Scientist: The target is a bacterial RimI-like ribosomal protein S18 acetylase, with this sequence: MKPSYHIAPLVYEPEIIAALADLLIETVASGGSVSFMHPLDENTALAFWRSSMNAVIAGERMLLGAFDGAKLIGTVTLLLNCPPNQPHRAEVAKMMVRTDYRGQGVGRALMVAAEAQALQKGKTLITLDTAEEEGAAGLYEALGFERAGMIPDYALKPHGGLSGTIIYYKRLS

The starting design is a 66-residue minibinder: SDEDTDEGIMELYVPRDEDKKEVLAEEVKALKKVDPGLEVEKLKPEEDDDDDPDYTKLRVRLRLER

Predicted starting complex, target first:
């Protein structure tokens, strides 16, 4: 009955880069706060993901994808190169799920996979922030993340107007 | 509700110089630690698991309990 999907690490492949770019453009166009403004140019999105994949190759981050068959339907980035006085911390960024796949547990599965990978790499603290409006605060709280605070007027929404950000953390030990 | 039960497959890429039984056991342990309500089922090997010369694939099924 439910759609079948799987979670896998993403690697540097042209088809993966293209799918990630499409997902980013769709997310920004739909109002998702992922550090880009609408309209997001395709070359800018491709350049971002190529740079991100170079960081994966360097061991500085891990990208996870969610797939329905061959279709990329979601992603999350796990940042592993926090400053030297923070060897135990990882950061989560760029959580995105295609709008037609929301409410089906994809975001939760991506986060569980990222947290497990972080723990296996010796990370005992995960931090992230999410937009006050159109963000994923409910998801992170349901996963056991704790709210550390909120910064008002933190960033522009993709279509304009300011929004705050909510800072979350979770201890994995 | 039954409609909200999350189920999916998670793939792991294990370098060939690592013990895949140990890696799988540690992954299952980590998954249950980060989400104690999670059910994890080890899946049978697939024919394409060893297609890449640098790693092998392992799969687990994830199911969230209510």
């Amino acid at each position: 009955m439910k759609p079948s999907y799987h979670i896998a690490p993403l690697v540097y492949e042209p088809e993966i880069i293209a799918a990630l770019a499409d997902l980013l453009i769709e997310t920004v166009a739909s109002g998702g706060s992922v550090s880009f403004m609408h309209p997001l140019d395709e070359n800018t999105a491709l350049a971002f993901w190529r740079s991100s994949m170079n960081a994966v190759i360097a061991g500085e981050r891990m990208l996870l994808g969610a797939f329905d068959g061959a279709k990329l339907i979601g992603t999350v980035t796990l940042l592993l190169n926090c400053p030297p006085n923070q060897p135990h911390r990882a950061e989560v960024a760029k959580m995105m799920v295609r709008t037609d796949y929301r409410g089906q547990g994809v975001g939760r599965a991506l986060m569980v996979a990222a947290e497990a990978q972080a723990l296996q790499k010796g990370k005992t603290l995960i931090t992230l922030d999410t937009a006050e409006e159109e963000g994923a605060a409910g998801l992170y709280e349901a996963l056991g993340f704790e709210r550390a605070g909120m910064i008002p007027d933190y960033a522009l929404k993709p279509h304009g107007g300011l929004s705050g950000t909510i800072i979350y953390y979770k201890r994995l030990s | 509700s039954d409609e909200d039960t999350d189920e999916g497959i998670m793939e792991l890429y294990v370098p060939r110089d690592e013990d895949k039984k140990e890696v799988l056991a540690e992954e299952v342990k980590a998954l249950k630690k980060v989400d104690p309500g999670l059910e994890v089922e080890k899946l049978k090997p697939e024919e394409d698991d060893d297609d890449d010369p640098d790693y092998t694939k392992l799969r687990v099924r994830l199911r969230l309990e209510r």

How does it sit on the target?

Colleague: Every structure and effect here is computed, with designs compared by their predicted interfaces, and nothing is measured. The binder's first strand pairs with a target strand, its I9 and E11 forming backbone hydrogen bonds in the stretch from Y5 to I7. Its first helix lies against a target helix, with A30, L31 and V34 covering the target's V112 and A116, and E27 hydrogen-bonding to Q117 and Q120. The binder's D35 and L64 both meet the target's R108. Each step edits the best design so far, the template.

Scientist: Is this binder improved by E27D?

Colleague: It appears not; predicted binding worsens. Aspartate keeps the charge but is one carbon shorter, which might hamper the hydrogen bonds to the target's Q117 and Q120. The variant has no reliable pose, so that is a guess. The template keeps E27.

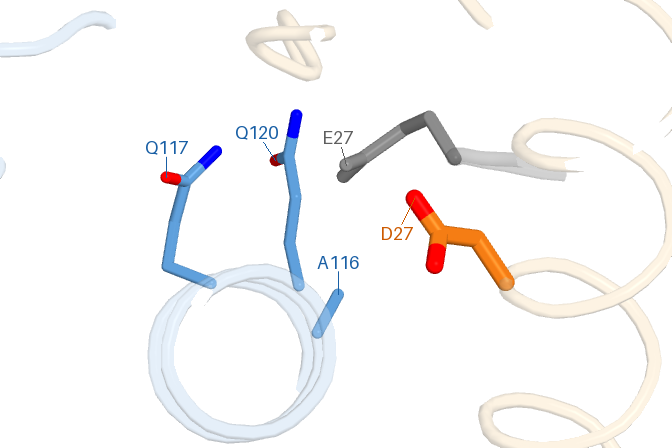
E27D is shown near the target's A116, Q117 and Q120, with the old side chain gray, the new one orange and target residues blue. In every panel, a dashed line is a polar contact in that particular model; the text follows the consensus of the predictions, so the two can differ.

Scientist: Is it correct to say that E11I/L64F outperforms the template?

Colleague: Correct; it is predicted to bind better and becomes the template. I11 keeps the backbone bond to the target's I7 and the contacts with H6 and A8, and its branched side chain generally suits a strand. On the third strand, the larger F64 touches the target's A109 as well as R108, although the binder's V34 loses contact with A116. Either edit could supply the gain.

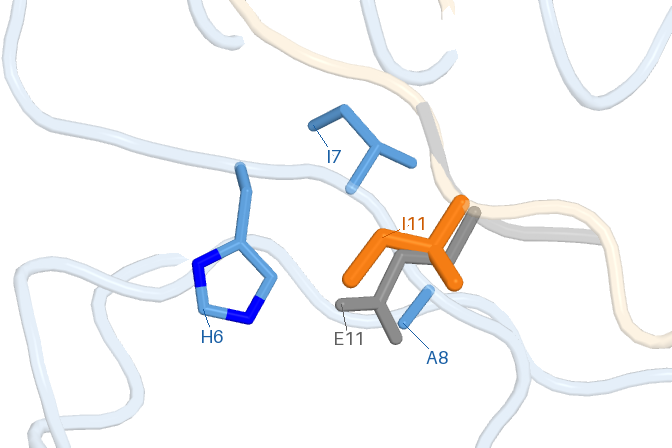
E11I is shown beside the target's H6, I7 and A8.

Scientist: Should I expect G8A to leave binding intact, or change it?

Colleague: Change it, for the better, according to the prediction. Glycine in the first strand only grazes the target's Y5, whereas alanine rests against it. The added methyl probably fills a small gap, and may also steady the strand. A8 joins the template.

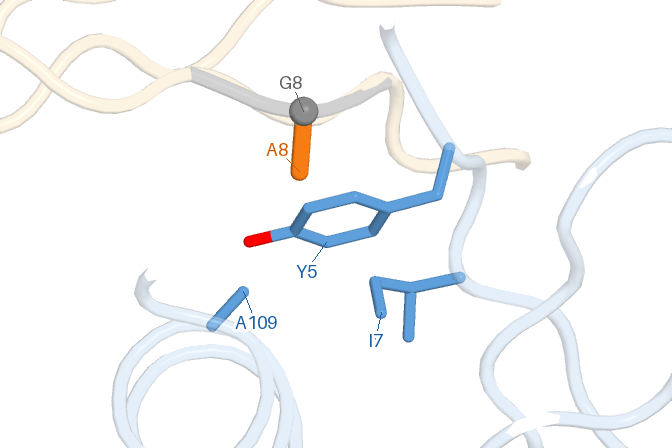
G8A is shown with the target's Y5, I7 and A109.

Scientist: Could D4W/I9W boost binding?

Colleague: No, predicted binding falls a great deal. The binder's loop residue D4 has no stable contact, and tryptophan there only brushes the target's M1 and K2. W9 keeps the strand pairing and the H6 contact, and adds P3. These contacts don't explain the drop, and neither edit is kept.

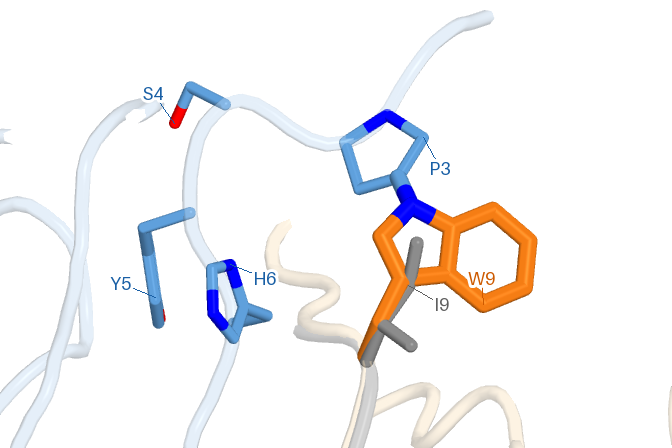
I9W is shown beside the target's P3, S4, Y5 and H6.

Scientist: Predict the consequence of Y13P/E27N for target engagement.

Colleague: Stronger engagement is expected, and this becomes the template. P13, like the tyrosine, lies against the target's P9, and now the binder's L12 does too, so proline may reshape the strand's end favorably. N27 retains the hydrogen bonds to the target's Q117 and Q120. Asparagine is as short as aspartate, so length alone is unlikely to explain E27D; a neutral amide may suit these glutamines better at that length. The two edits' shares can't be separated.

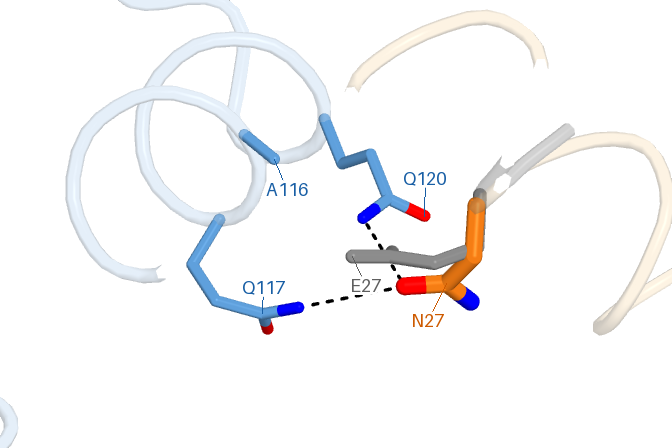
E27N is shown with the target's A116, Q117 and Q120.

Scientist: Is the binder improved by T5V/I9T?

Colleague: It appears not; predicted binding is about the same. V5 keeps threonine's backbone bond to the target's K2. T9 keeps isoleucine's pairing with Y5 and I7 and its contact with H6. Both swaps preserve a branched, strand-friendly shape, which may matter more here than polarity. The template stands.

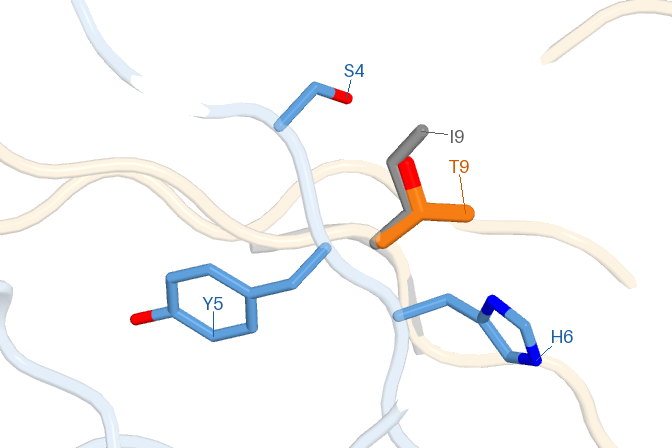
I9T is shown beside the target's S4, Y5 and H6.

Scientist: Would it be correct to say that I9T/E65R beats the template?

Colleague: Incorrect; predicted performance is on par, so neither is adopted. T9 again holds the strand contacts. Position 65, on the binder's third strand, bonds to the target's R108 through its backbone, which may be why reversing the charge is tolerated.

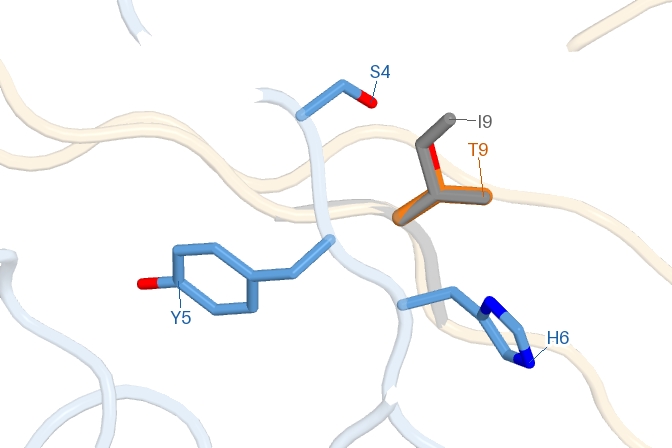
I9T, from the I9T/E65R variant, is shown with the target's S4, Y5 and H6.

Scientist: Should I expect D17T to preserve binding, or alter it?

Colleague: Expect it to stay intact. Neither aspartate nor threonine in this binder loop makes a lasting contact with the target, so the lost charge presumably matters little. D17 stays.

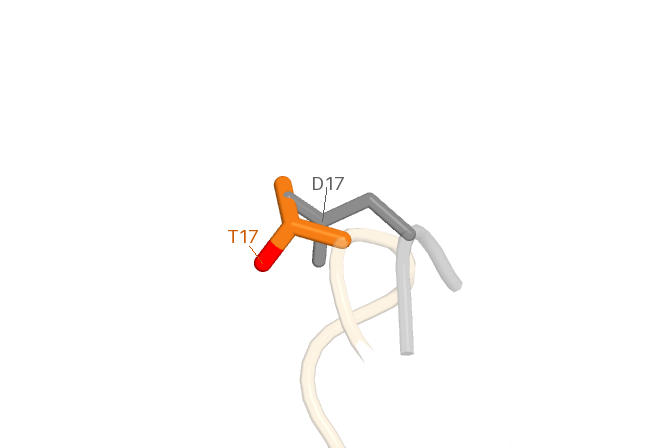
D17T is shown with no target residue close enough to be drawn.

Scientist: Could I9T/K44P strengthen binding?

Colleague: No, binding is expected to stay level. T9 preserves the pairing and the contact with the target's H6. Proline might stiffen the binder's loop at 44, but like lysine it has no stable hold on the target. The template is unchanged.

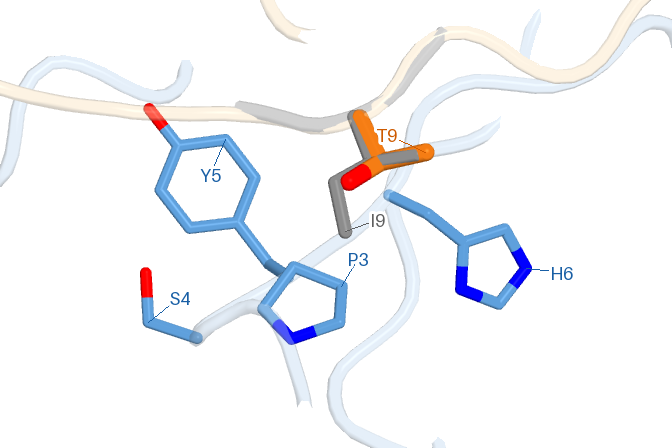
I9T, from the I9T/K44P variant, is shown with the target's P3, S4, Y5 and H6.

Scientist: What do you predict I11L/N27R does to engagement?

Colleague: The prediction is much weaker engagement, so both are dropped. L11 keeps the contacts with the target's H6 and I7 and touches A8. R27 merely leans on Q120, giving up the hydrogen bonds to both glutamines. The binder's E7 gains a backbone bond to Y5, but its L12 leaves P9 and its L31 leaves V112. Arginine may be too long for this spot, though leucine could contribute.

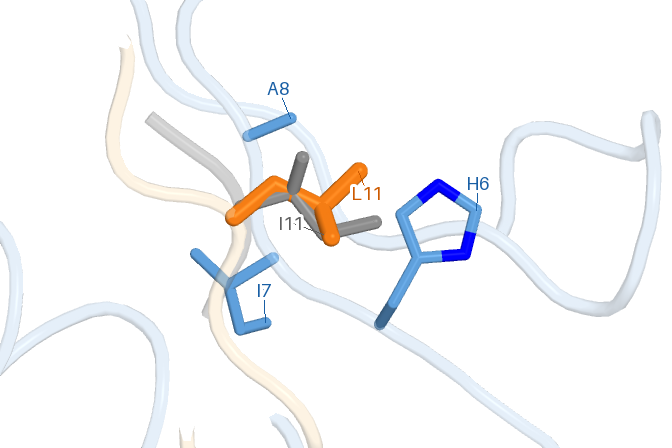
I11L is shown beside the target's H6, I7 and A8.

Scientist: Does I9H/V34H improve the binder?

Colleague: It appears not; predicted binding worsens sharply, and the template stays. There is no trustworthy pose to inspect. In the template, I9 pairs with the target strand, while V34 nestles against the target's E115, A116 and L172 and bonds to K170 through its backbone. A bulkier, polar ring may not fit there, but either histidine could be responsible.

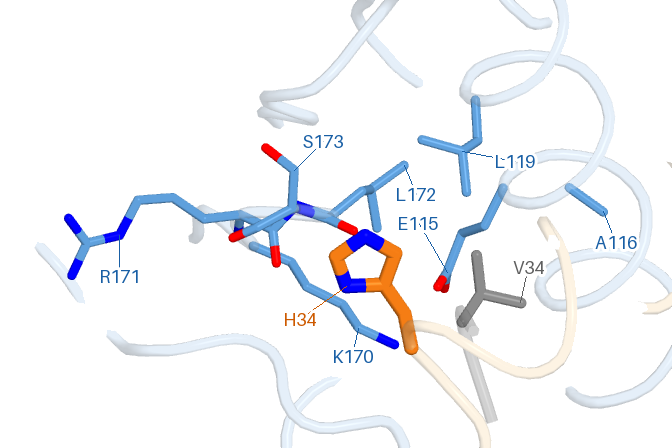
V34H is shown near the target's E115, A116, K170 and L172, with the variant laid onto the earlier design's pose.

Scientist: Is it fair to say that T5N/L31I outperforms the template?

Colleague: No; it is predicted to underperform and is set aside. N5 loses the backbone bond to the target's K2, and I31 only skims V112 and A116, which leucine covers. Branching close to the backbone may cost this helix position its reach. The binder's L38 gains contact with V112, but its D6, L12 and V34 lose G105, P9 and A116 respectively. Both edits loosen contacts, so both may contribute.

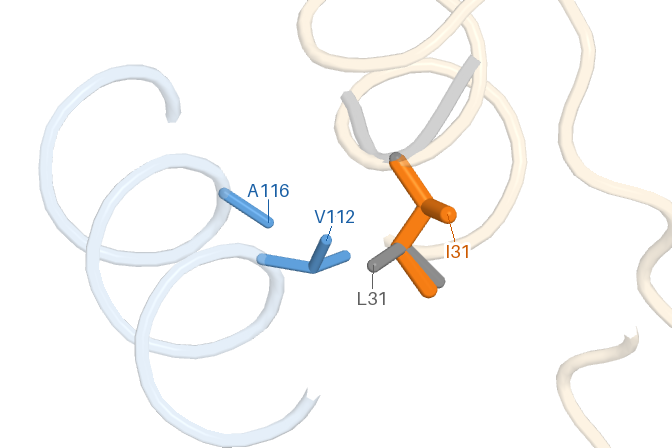
L31I is shown with the target's V112 and A116.

Scientist: Should I expect A30E to leave binding as it is, or change it?

Colleague: Expect a large change for the worse. Alanine sits against the target's A116 and Q120. Glutamate still touches A116 but trades Q120 for L119, and the binder's N27 loses its bond to Q117. A long, charged side chain probably fits poorly where the helices meet closely. A30 stays.

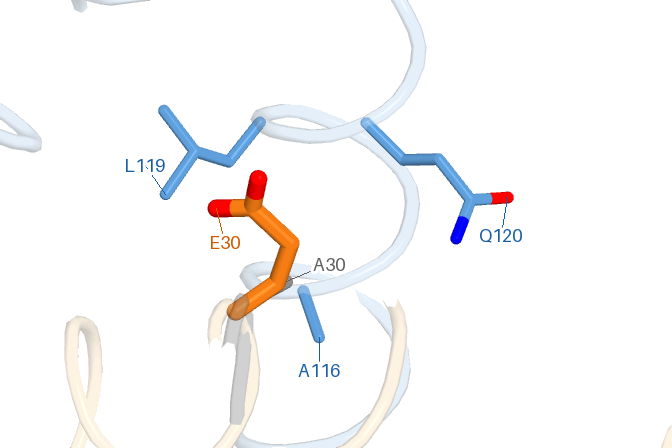
A30E is shown with the target's A116, L119 and Q120.

Scientist: Could I11V/L38Y boost binding?

Colleague: No, it is predicted to weaken binding greatly, and neither is kept. V11 holds the same contacts with the target's H6 and I7. In a binder loop, Y38 presses on the target's V112, which leucine hardly reaches. Yet the binder's L12 loses P9, N27 its bond to Q117, and A30 its contact with Q120. The ring may nudge the binder out of place, though the smaller valine could also matter.

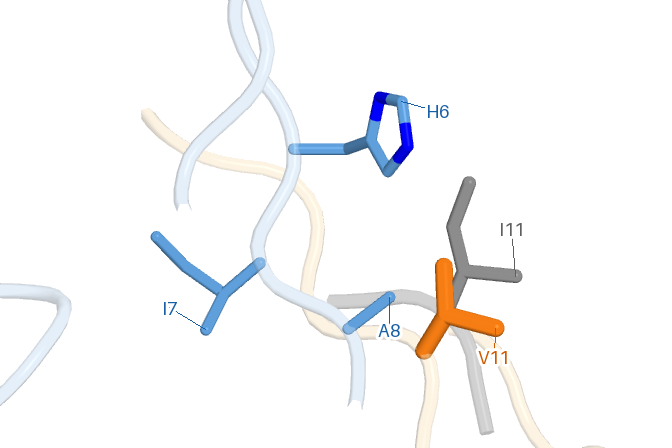
I11V is shown beside the target's H6, I7 and A8.

Scientist: Predict how M10R/V34I affects engagement.

Colleague: Far weaker engagement is expected, so the template holds. No dependable pose emerges. The template's M10 reaches from the strand to the target's A113, where arginine would bring a charge to a nonpolar contact. Isoleucine at 34 might crowd the space beside the target's A116 and L172. Both explanations are conjecture.

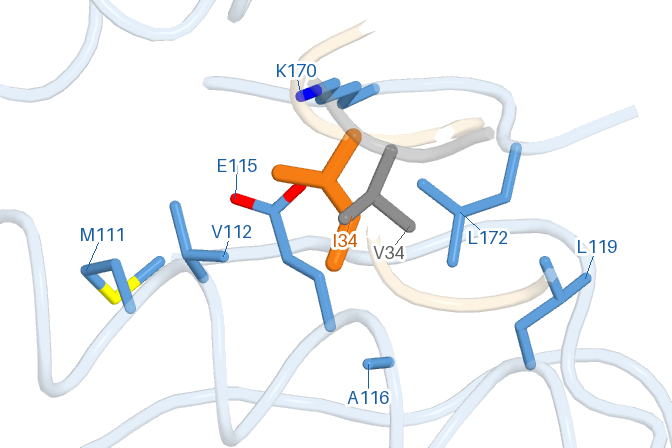
V34I is shown near the target's E115, A116, K170 and L172, with the variant laid onto the earlier design's pose.

Scientist: Is the binder improved by T5V alone?

Colleague: It appears not; essentially nothing changes in the prediction. The backbone bond to the target's K2 survives, suggesting that threonine's hydroxyl is dispensable. T5 stays.

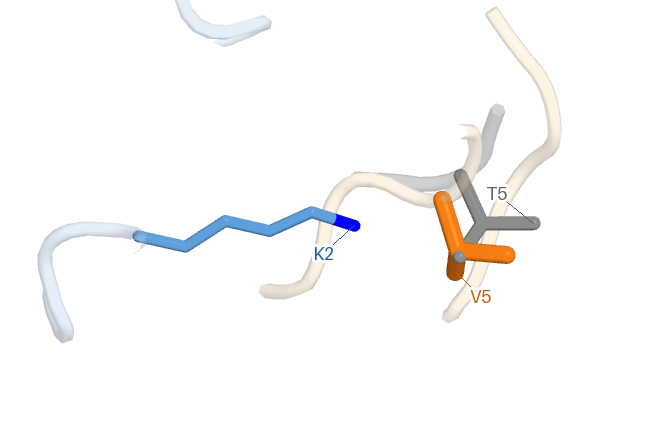
T5V is shown beside the target's K2.

Scientist: Which design comes out best?

Colleague: The one carrying G8A/E11I/Y13P/E27N/L64F, with a confidently modelled interface and far better predicted binding than the start: SDEDTDEAIMILPVPRDEDKKEVLAENVKALKKVDPGLEVEKLKPEEDDDDDPDYTKLRVRLRFER

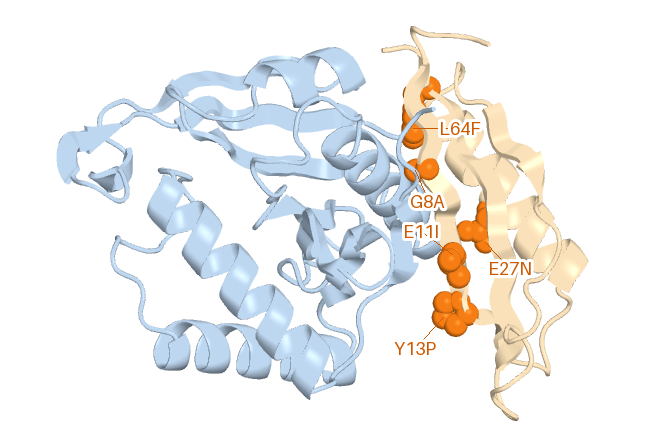
The whole final complex is shown with the target pale blue, the binder pale orange and side chains that differ from the start as orange spheres.

Scientist: So what does this target want from a binder?

Colleague: The predictions favor a paired strand beside a closely fitting helix. On the binder's strand, they favor alanine at 8 against the target's Y5, the only gain traced to a single edit. Positions 9 and 11 carry the backbone pairing. Isoleucine or threonine serves at 9, and threonine or valine at 5. The best design has nonpolar M10, I11, L12 and P13 along the target's A113, H6 and P9.

On the helix, they favor an amide at 27 for the target's Q117 and Q120, a small A30, and nonpolar L31 and V34 over V112 and A116. The binder's D35 and F64 meet R108 with a salt bridge and an aromatic ring, while 17, 44 and 65 tolerate the swaps tried.

The clearest things to avoid are glutamate at 30 and aspartate at 27. Large rings at 9, 34 or 38, arginine at 10 or 27, leucine or valine at 11, and isoleucine at 31 or 34 also look unfavorable, though each is seen only alongside another edit.